Client: A helical phenylalanine sits amid this site on the target, a STAS domain-containing protein from Sphingomonadaceae. The binder is a nanobody.

Target: MTTIKLPARCDRAAAEALFPEFVAAMGSGATEVDGSAVTQIGQSVLQLLVSARRSGNGATITRSDALTKAAEMTGLTGELFDGDKA

Starting binder: DVQLVESGGGLVQPGGSLRLSCAASGFTSSLYAMGWFRQAPGKEREFIGAIIFFFDKAYYAISERGRFTISRDNSKNTLYLQMNSLRPEDTAVYYCAAMRLFNLGYMRPSVYDYWGQGTLVTVSS

This is the structural model for those sequences.
Amino acid sequence: MTTIKLPARCDRAAAEALFPEFVAAMGSGATEVDGSAVTQIGQSVLQLLVSARRSGNGATITRSDALTKAAEMTGLTGELFDGDKA
Amino acid sequence: DVQLVESGGGLVQPGGSLRLSCAASGFTSSLYAMGWFRQAPGKEREFIGAIIFFFDKAYYAISERGRFTISRDNSKNTLYLQMNSLRPEDTAVYYCAAMRLFNLGYMRPSVYDYWGQGTLVTVSS
């Protein structure tokens, strides 16, 4: 089980810095992503999160208000958060 | 759908250079990554590198650093592999591959949705 903490500002540079961590986590079981600090998020990090959900053993993403709003605005709420309703 | 056609393979002497091309056609706007693999006789397909489109950046296998460069021409939907300082052990069929939705396992052949037919590169005196 690997935990990755998202920074407050999730821009393209953050996505590039996080990418190796997400790749490494894929081989160690389900990834836990702590998005609770996120105040701004761009498309590159959103796509990285979608990929983590779809790859390997999947991912569980803890959200902030900003992350929730960004997912709603881009139509990604299901991709990022569905699957923990049971 | 998407079709990939590799070209540029052939016979080259050790120490030489070769540039491979992969032309993509069809519904290419849905692609998130394109990459190069190779397969020597009796071996599994080996990852060389890929361009991940939303980073607009090439990522290479750890074992392959410095000799090969991957680039893309978006206006032509063409992926390139520039190979320098070629050695006999680089002899293989080189494949272009593409994926519709990005997968973190991008070094694995199994996550790629589309493949070309391959182009043979022979490095020999």

Consultant: Every structure and effect here is predicted, with no binding measurements involved. Numbering runs sequentially along each chain, not by an antibody scheme. Each variant carries replacements in the binder and is compared with the parent sequence, the best design so far.

Client: True or false: asparagine in place of Tyr106 would cost some binding.

Consultant: True, binding is predicted to fall. This CDR3 tyrosine rests on the target's Phe19 and Val23, which small, polar asparagine probably cannot cover. The variant has no reliable pose.

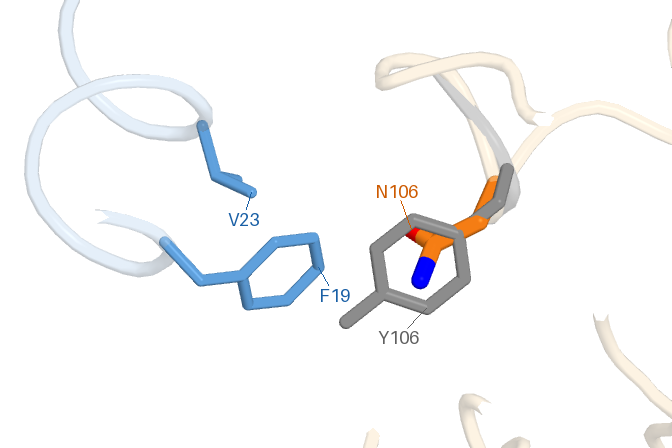
Asparagine (orange) in place of Tyr106 (gray), with target Phe19 and Val23 (blue). Dashes in these pictures mark polar contacts in a single prediction; the description keeps to bonds found in a majority of the models.

Client: Would glycine in place of Leu104 hurt how the binder sticks?

Consultant: Yes, it's predicted to hurt. This CDR3 leucine nestles among the target's Phe19, Phe22, Met26, Ser51, Ala52 and Ser55. Glycine presumably leaves that largely hydrophobic pocket empty, and the binder's placement becomes uncertain.

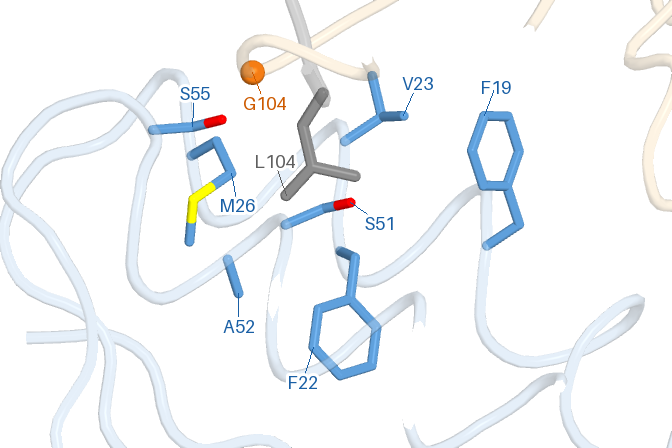
Glycine in place of Leu104, with target Phe19, Phe22 and Met26.

Client: How should leucine in place of Phe55 rank?

Consultant: Far above the parent sequence in predicted binding, so it carries forward. This CDR2 position still touches target Ala15, Glu16 and Phe19, but loses a backbone hydrogen bond to Arg12. The smaller side chain may let neighbours settle: binder Asp56 gains a salt bridge to Arg12, while binder Tyr32 and Phe54 reach target Gln47 and Leu48, respectively.

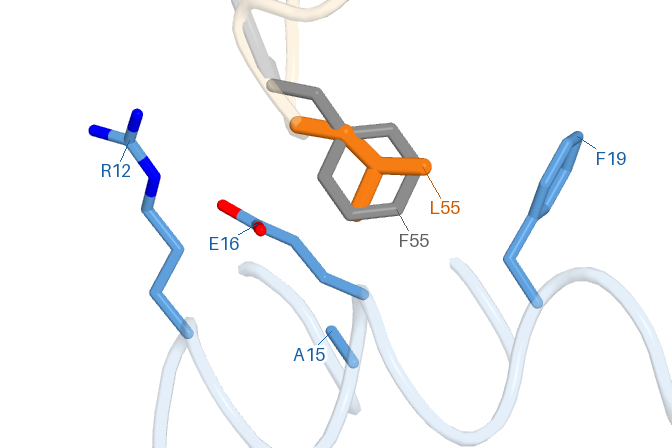
Leucine in place of Phe55, with target Arg12, Ala15, Glu16 and Phe19.

Client: I wonder how histidine in place of Tyr32, with serine in place of Phe54, affects recognition.

Consultant: Predicted recognition suffers greatly, and no dependable pose emerges. Both original rings lie against target Gln47, and Phe54 also meets target Ser44 and Leu48. Lost packing is plausible, but neither replacement can be singled out.

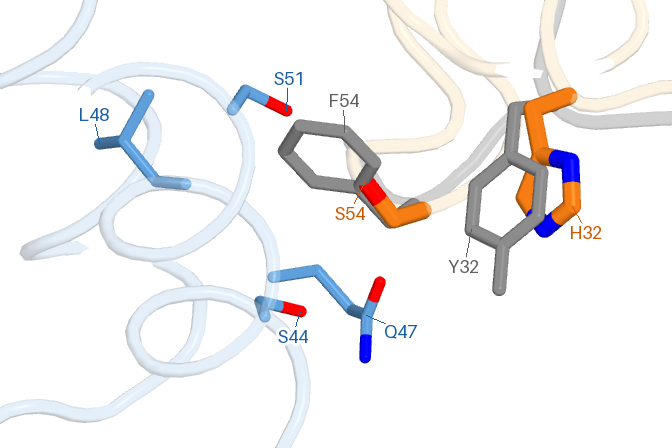
Histidine and serine in place of Tyr32 and Phe54, with target Ser44, Gln47 and Leu48.

Client: True or false: isoleucine in place of Leu104 would cost binding.

Consultant: True, a large loss is predicted. The backbone hydrogen bond to target Ser55 survives, but packing shifts from Phe19 and Ser55 toward Val23. Branching nearer the backbone seems to fit this pocket poorly.

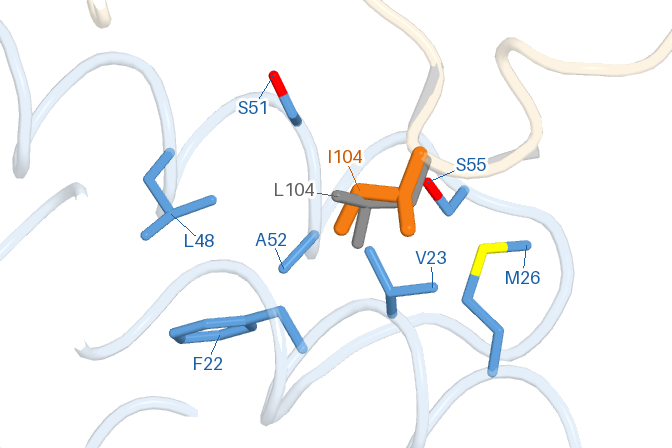
Isoleucine in place of Leu104, with target Phe22, Val23 and Met26.

Client: Would methionine in place of Ile52 hurt?

Consultant: Yes, it's expected to hurt badly. Either CDR2 residue touches target Phe19, but the longer chain may displace the loop. Binder Asp56 loses its salt bridge and Phe54 leaves target Gln47, although binder Phe102 gains a backbone hydrogen bond to target Ser51.

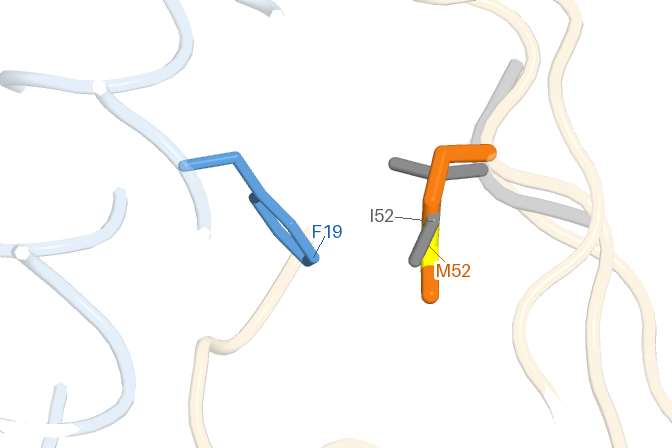
Methionine in place of Ile52, with target Phe19.

Client: Where does glutamate in place of Asp56 rank?

Consultant: About level in predicted binding, so the parent sequence stays. Both acids pair with target Arg12, which apparently tolerates the extra length.

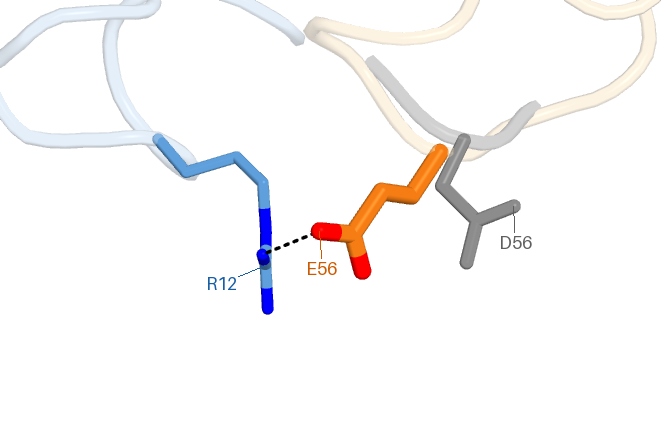
Glutamate in place of Asp56, with target Arg12.

Client: What does lysine in place of Leu55 do to recognition?

Consultant: Modelled recognition suffers severely, leaving no trustworthy pose. Leucine lies against target Ala15, Glu16 and Phe19, and burying a charge there probably costs more than the nearby acid repays.

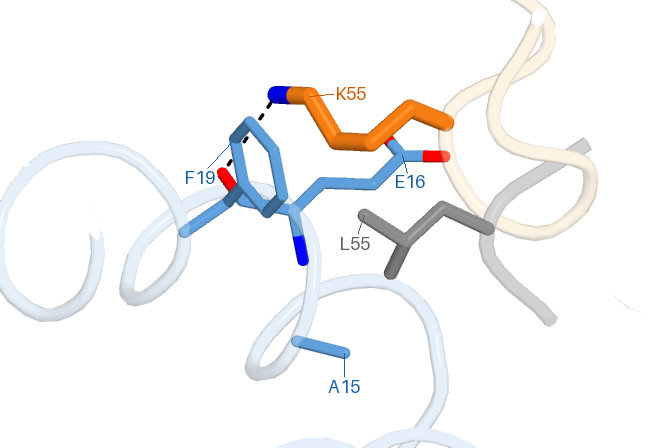
Lysine in place of Leu55, with target Ala15, Glu16 and Phe19.

Client: True or false: lysine in place of Phe53, plus leucine in place of Gly105, would cost binding.

Consultant: False; predicted binding improves, and both carry forward. Leucine leans on target Met26, which glycine only grazes, while position 53 has no lasting contact either way. Binder Asn103 gains packing on target Ser55, though the Asp56 salt bridge and Phe102's contact with target Ser51 disappear. Covering Met26 may help, but this variant cannot separate the replacements.

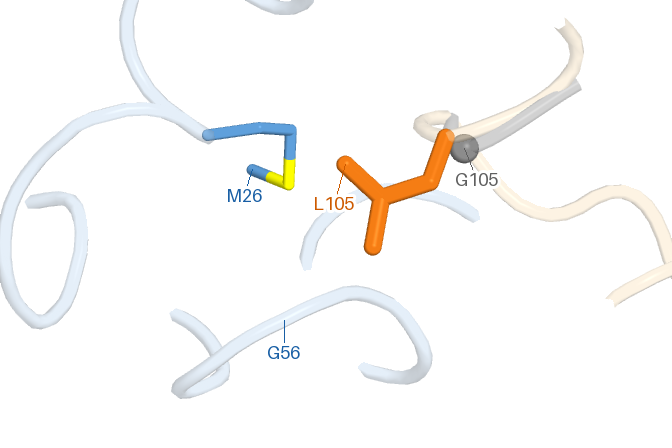
Leucine in place of Gly105, with target Met26 and Gly56.

Client: Would glutamate in place of Tyr32 hurt?

Consultant: No, it's predicted to help greatly, and it joins the parent sequence. This CDR1 position trades packing on target Gln47 for a salt bridge with target Arg54, which also gains a backbone hydrogen bond from binder Phe102. The paired charges probably anchor this edge.

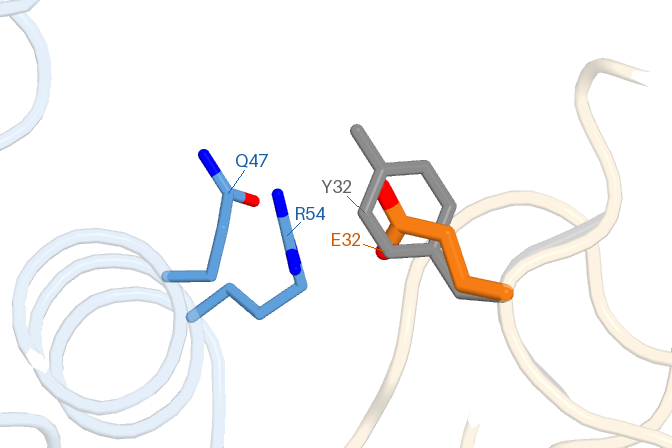
Glutamate in place of Tyr32, with target Gln47 and Arg54.

Client: How should phenylalanine in place of Glu32 rank?

Consultant: Far below the parent sequence in predicted binding. The ring returns to target Gln47 and both those links to Arg54 vanish, suggesting that charge matters more here than packing.

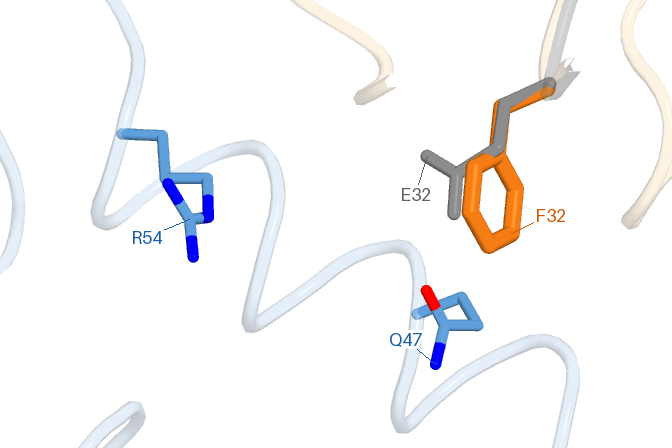
Phenylalanine in place of Glu32, with target Gln47 and Arg54.

Client: I wonder how arginine in place of Tyr106 affects recognition.

Consultant: Predicted recognition suffers. Arginine still reaches target Phe19 and Val23, and binder Phe102 regains target Ser51, so the contacts alone don't explain it. An uncharged ring may suit that greasy patch better.

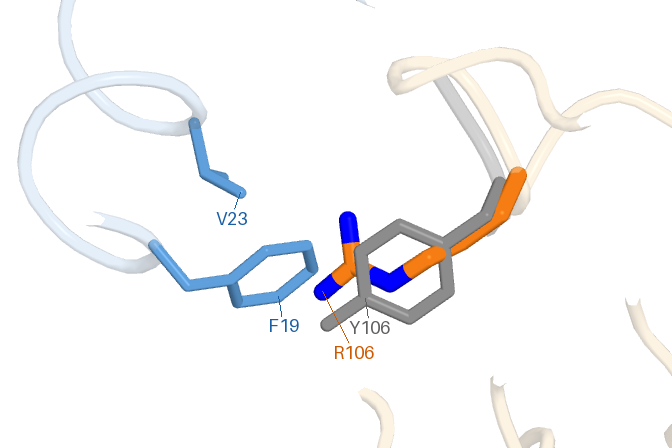
Arginine in place of Tyr106, with target Phe19 and Val23.

Client: True or false: tyrosine in place of Phe102 would cost binding.

Consultant: True, the computed loss is large. This CDR3 residue gives up target Phe19 and its backbone bond to Arg54, settling against Ser51. Binder Leu101 also loses its packing on Arg54. Perhaps the added hydroxyl cannot fit where the ring normally sits.

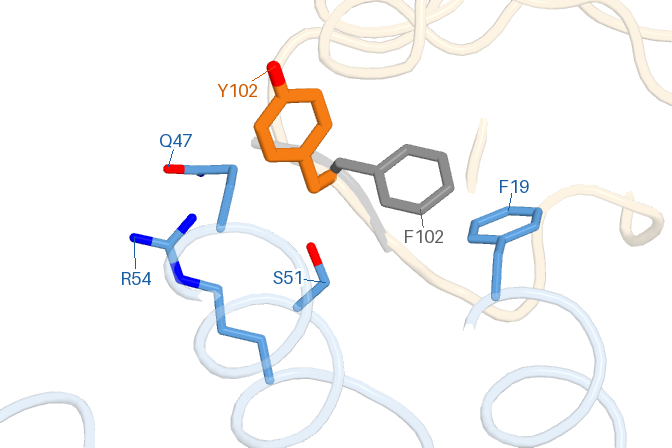
Tyrosine in place of Phe102, with target Phe19, Ser51 and Arg54.

Client: Would phenylalanine in place of Leu104 hurt?

Consultant: Yes, it's predicted to hurt badly. The ring keeps leucine's contacts and adds target Val23 and Leu48, so lost contacts cannot explain it. It may crowd the pocket: touching more need not mean fitting better.

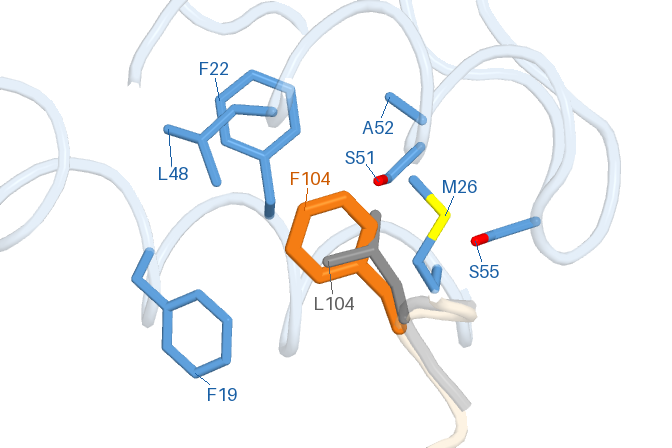
Phenylalanine in place of Leu104, with target Phe19, Phe22, Met26 and Leu48.

Client: Where does alanine in place of Phe102 rank?

Consultant: Far below the parent sequence in modelled binding. Its backbone bonds to target Ser51 and Arg54, and binder Leu104 reaches target Leu48, but alanine misses Phe19. As with tyrosine, losing that ring contact looks costly.

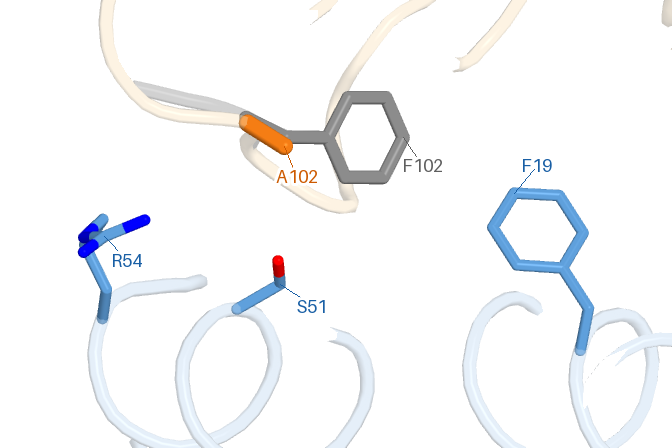
Alanine in place of Phe102, with target Phe19, Ser51 and Arg54.

Client: Help me understand recognition with valine in place of Phe54.

Consultant: It is expected to suffer. Valine still touches target Ser44 and Gln47 but loses Leu48 and the backbone hydrogen bond to Ser44, probably for lack of reach. A new contact between binder Lys57 and target Glu16 apparently cannot compensate.

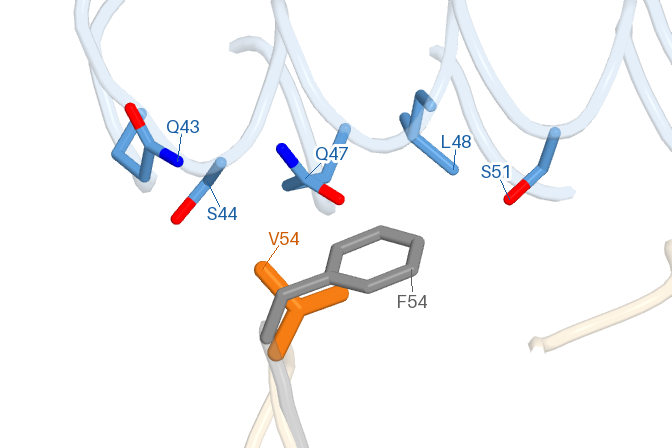
Valine in place of Phe54, with target Ser44, Gln47 and Leu48.

Client: True or false: glycine in place of Leu105, with proline in place of Met107, would cost binding.

Consultant: True, predicted binding drops. Glycine merely brushes target Met26, and position 107 has no stable contact before or after. Uncovering Met26 could be responsible, but so could proline's constraint on the loop.

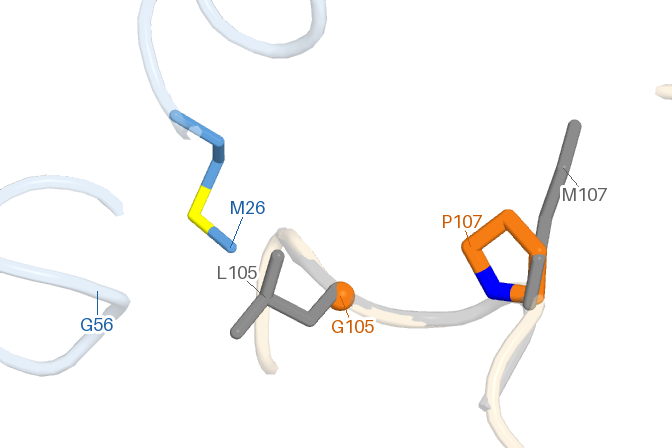
Glycine and proline in place of Leu105 and Met107, with target Met26 and Gly56.

Client: Would histidine in place of Phe54 hurt?

Consultant: Yes, a steep decline is predicted. Histidine keeps target Gln47 and the backbone bond to Ser44, but loses the packing against Ser44 and Leu48. Like valine, it misses Leu48, and its polarity may add a penalty.

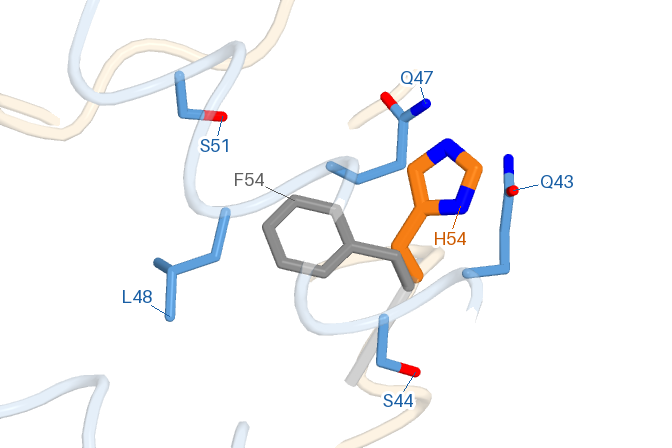
Histidine in place of Phe54, with target Ser44, Gln47 and Leu48.

Client: How should tryptophan in place of Leu104 rank?

Consultant: Far below the parent sequence in predicted binding. It adds target Val23, Leu48 and a hydrogen bond to Ser51's backbone, but abandons Ser55. Binder Phe102 loses its bond to target Arg54, and binder Leu105 leaves target Met26, suggesting the bulk pushes CDR3 aside.

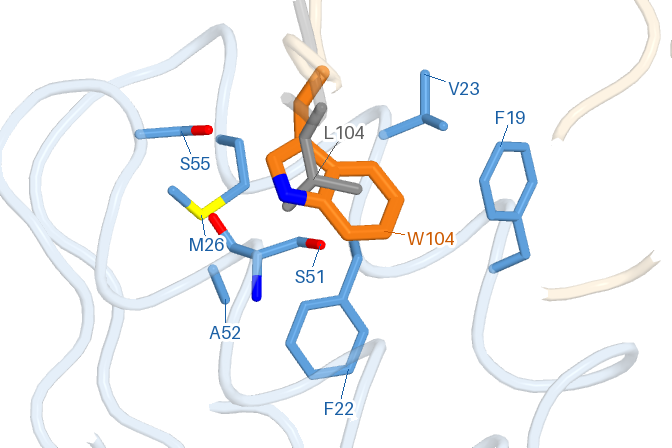
Tryptophan in place of Leu104, with target Phe19, Met26, Ser51 and Ser55.

Client: Which design comes out best overall?

Consultant: The one with glutamate in place of Tyr32, lysine in place of Phe53, and leucine in place of both Phe55 and Gly105. Its predicted binding is far better than the starting binder's, and its interface is confidently modelled.

Final binder: DVQLVESGGGLVQPGGSLRLSCAASGFTSSLEAMGWFRQAPGKEREFIGAIIKFLDKAYYAISERGRFTISRDNSKNTLYLQMNSLRPEDTAVYYCAAMRLFNLLYMRPSVYDYWGQGTLVTVSS

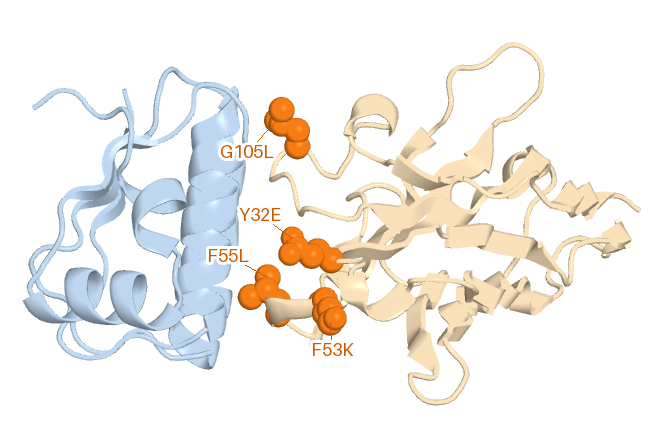
The final complex, with the target pale blue, the binder pale orange and side chains that differ from the start as orange spheres.

Client: What does this target want from a binder?

Consultant: The predictions favor closely fitted, largely hydrophobic side chains around target Phe19, supplied by binder Ile52, Leu55, Tyr59, Phe102, Leu104 and Tyr106. Position 104 prefers leucine over the smaller, larger and differently branched alternatives tried. Position 102 prefers a plain phenyl ring, as does position 54, where it reaches target Leu48.

At the edges, they favor glutamate at 32 facing target Arg54 and, less certainly, leucine at 105 over target Met26. Either acid serves at 56. They disfavor positive charge at 55 or 106, methionine at 52, and smaller side chains where the rings at 54, 102 and 106 cover the target.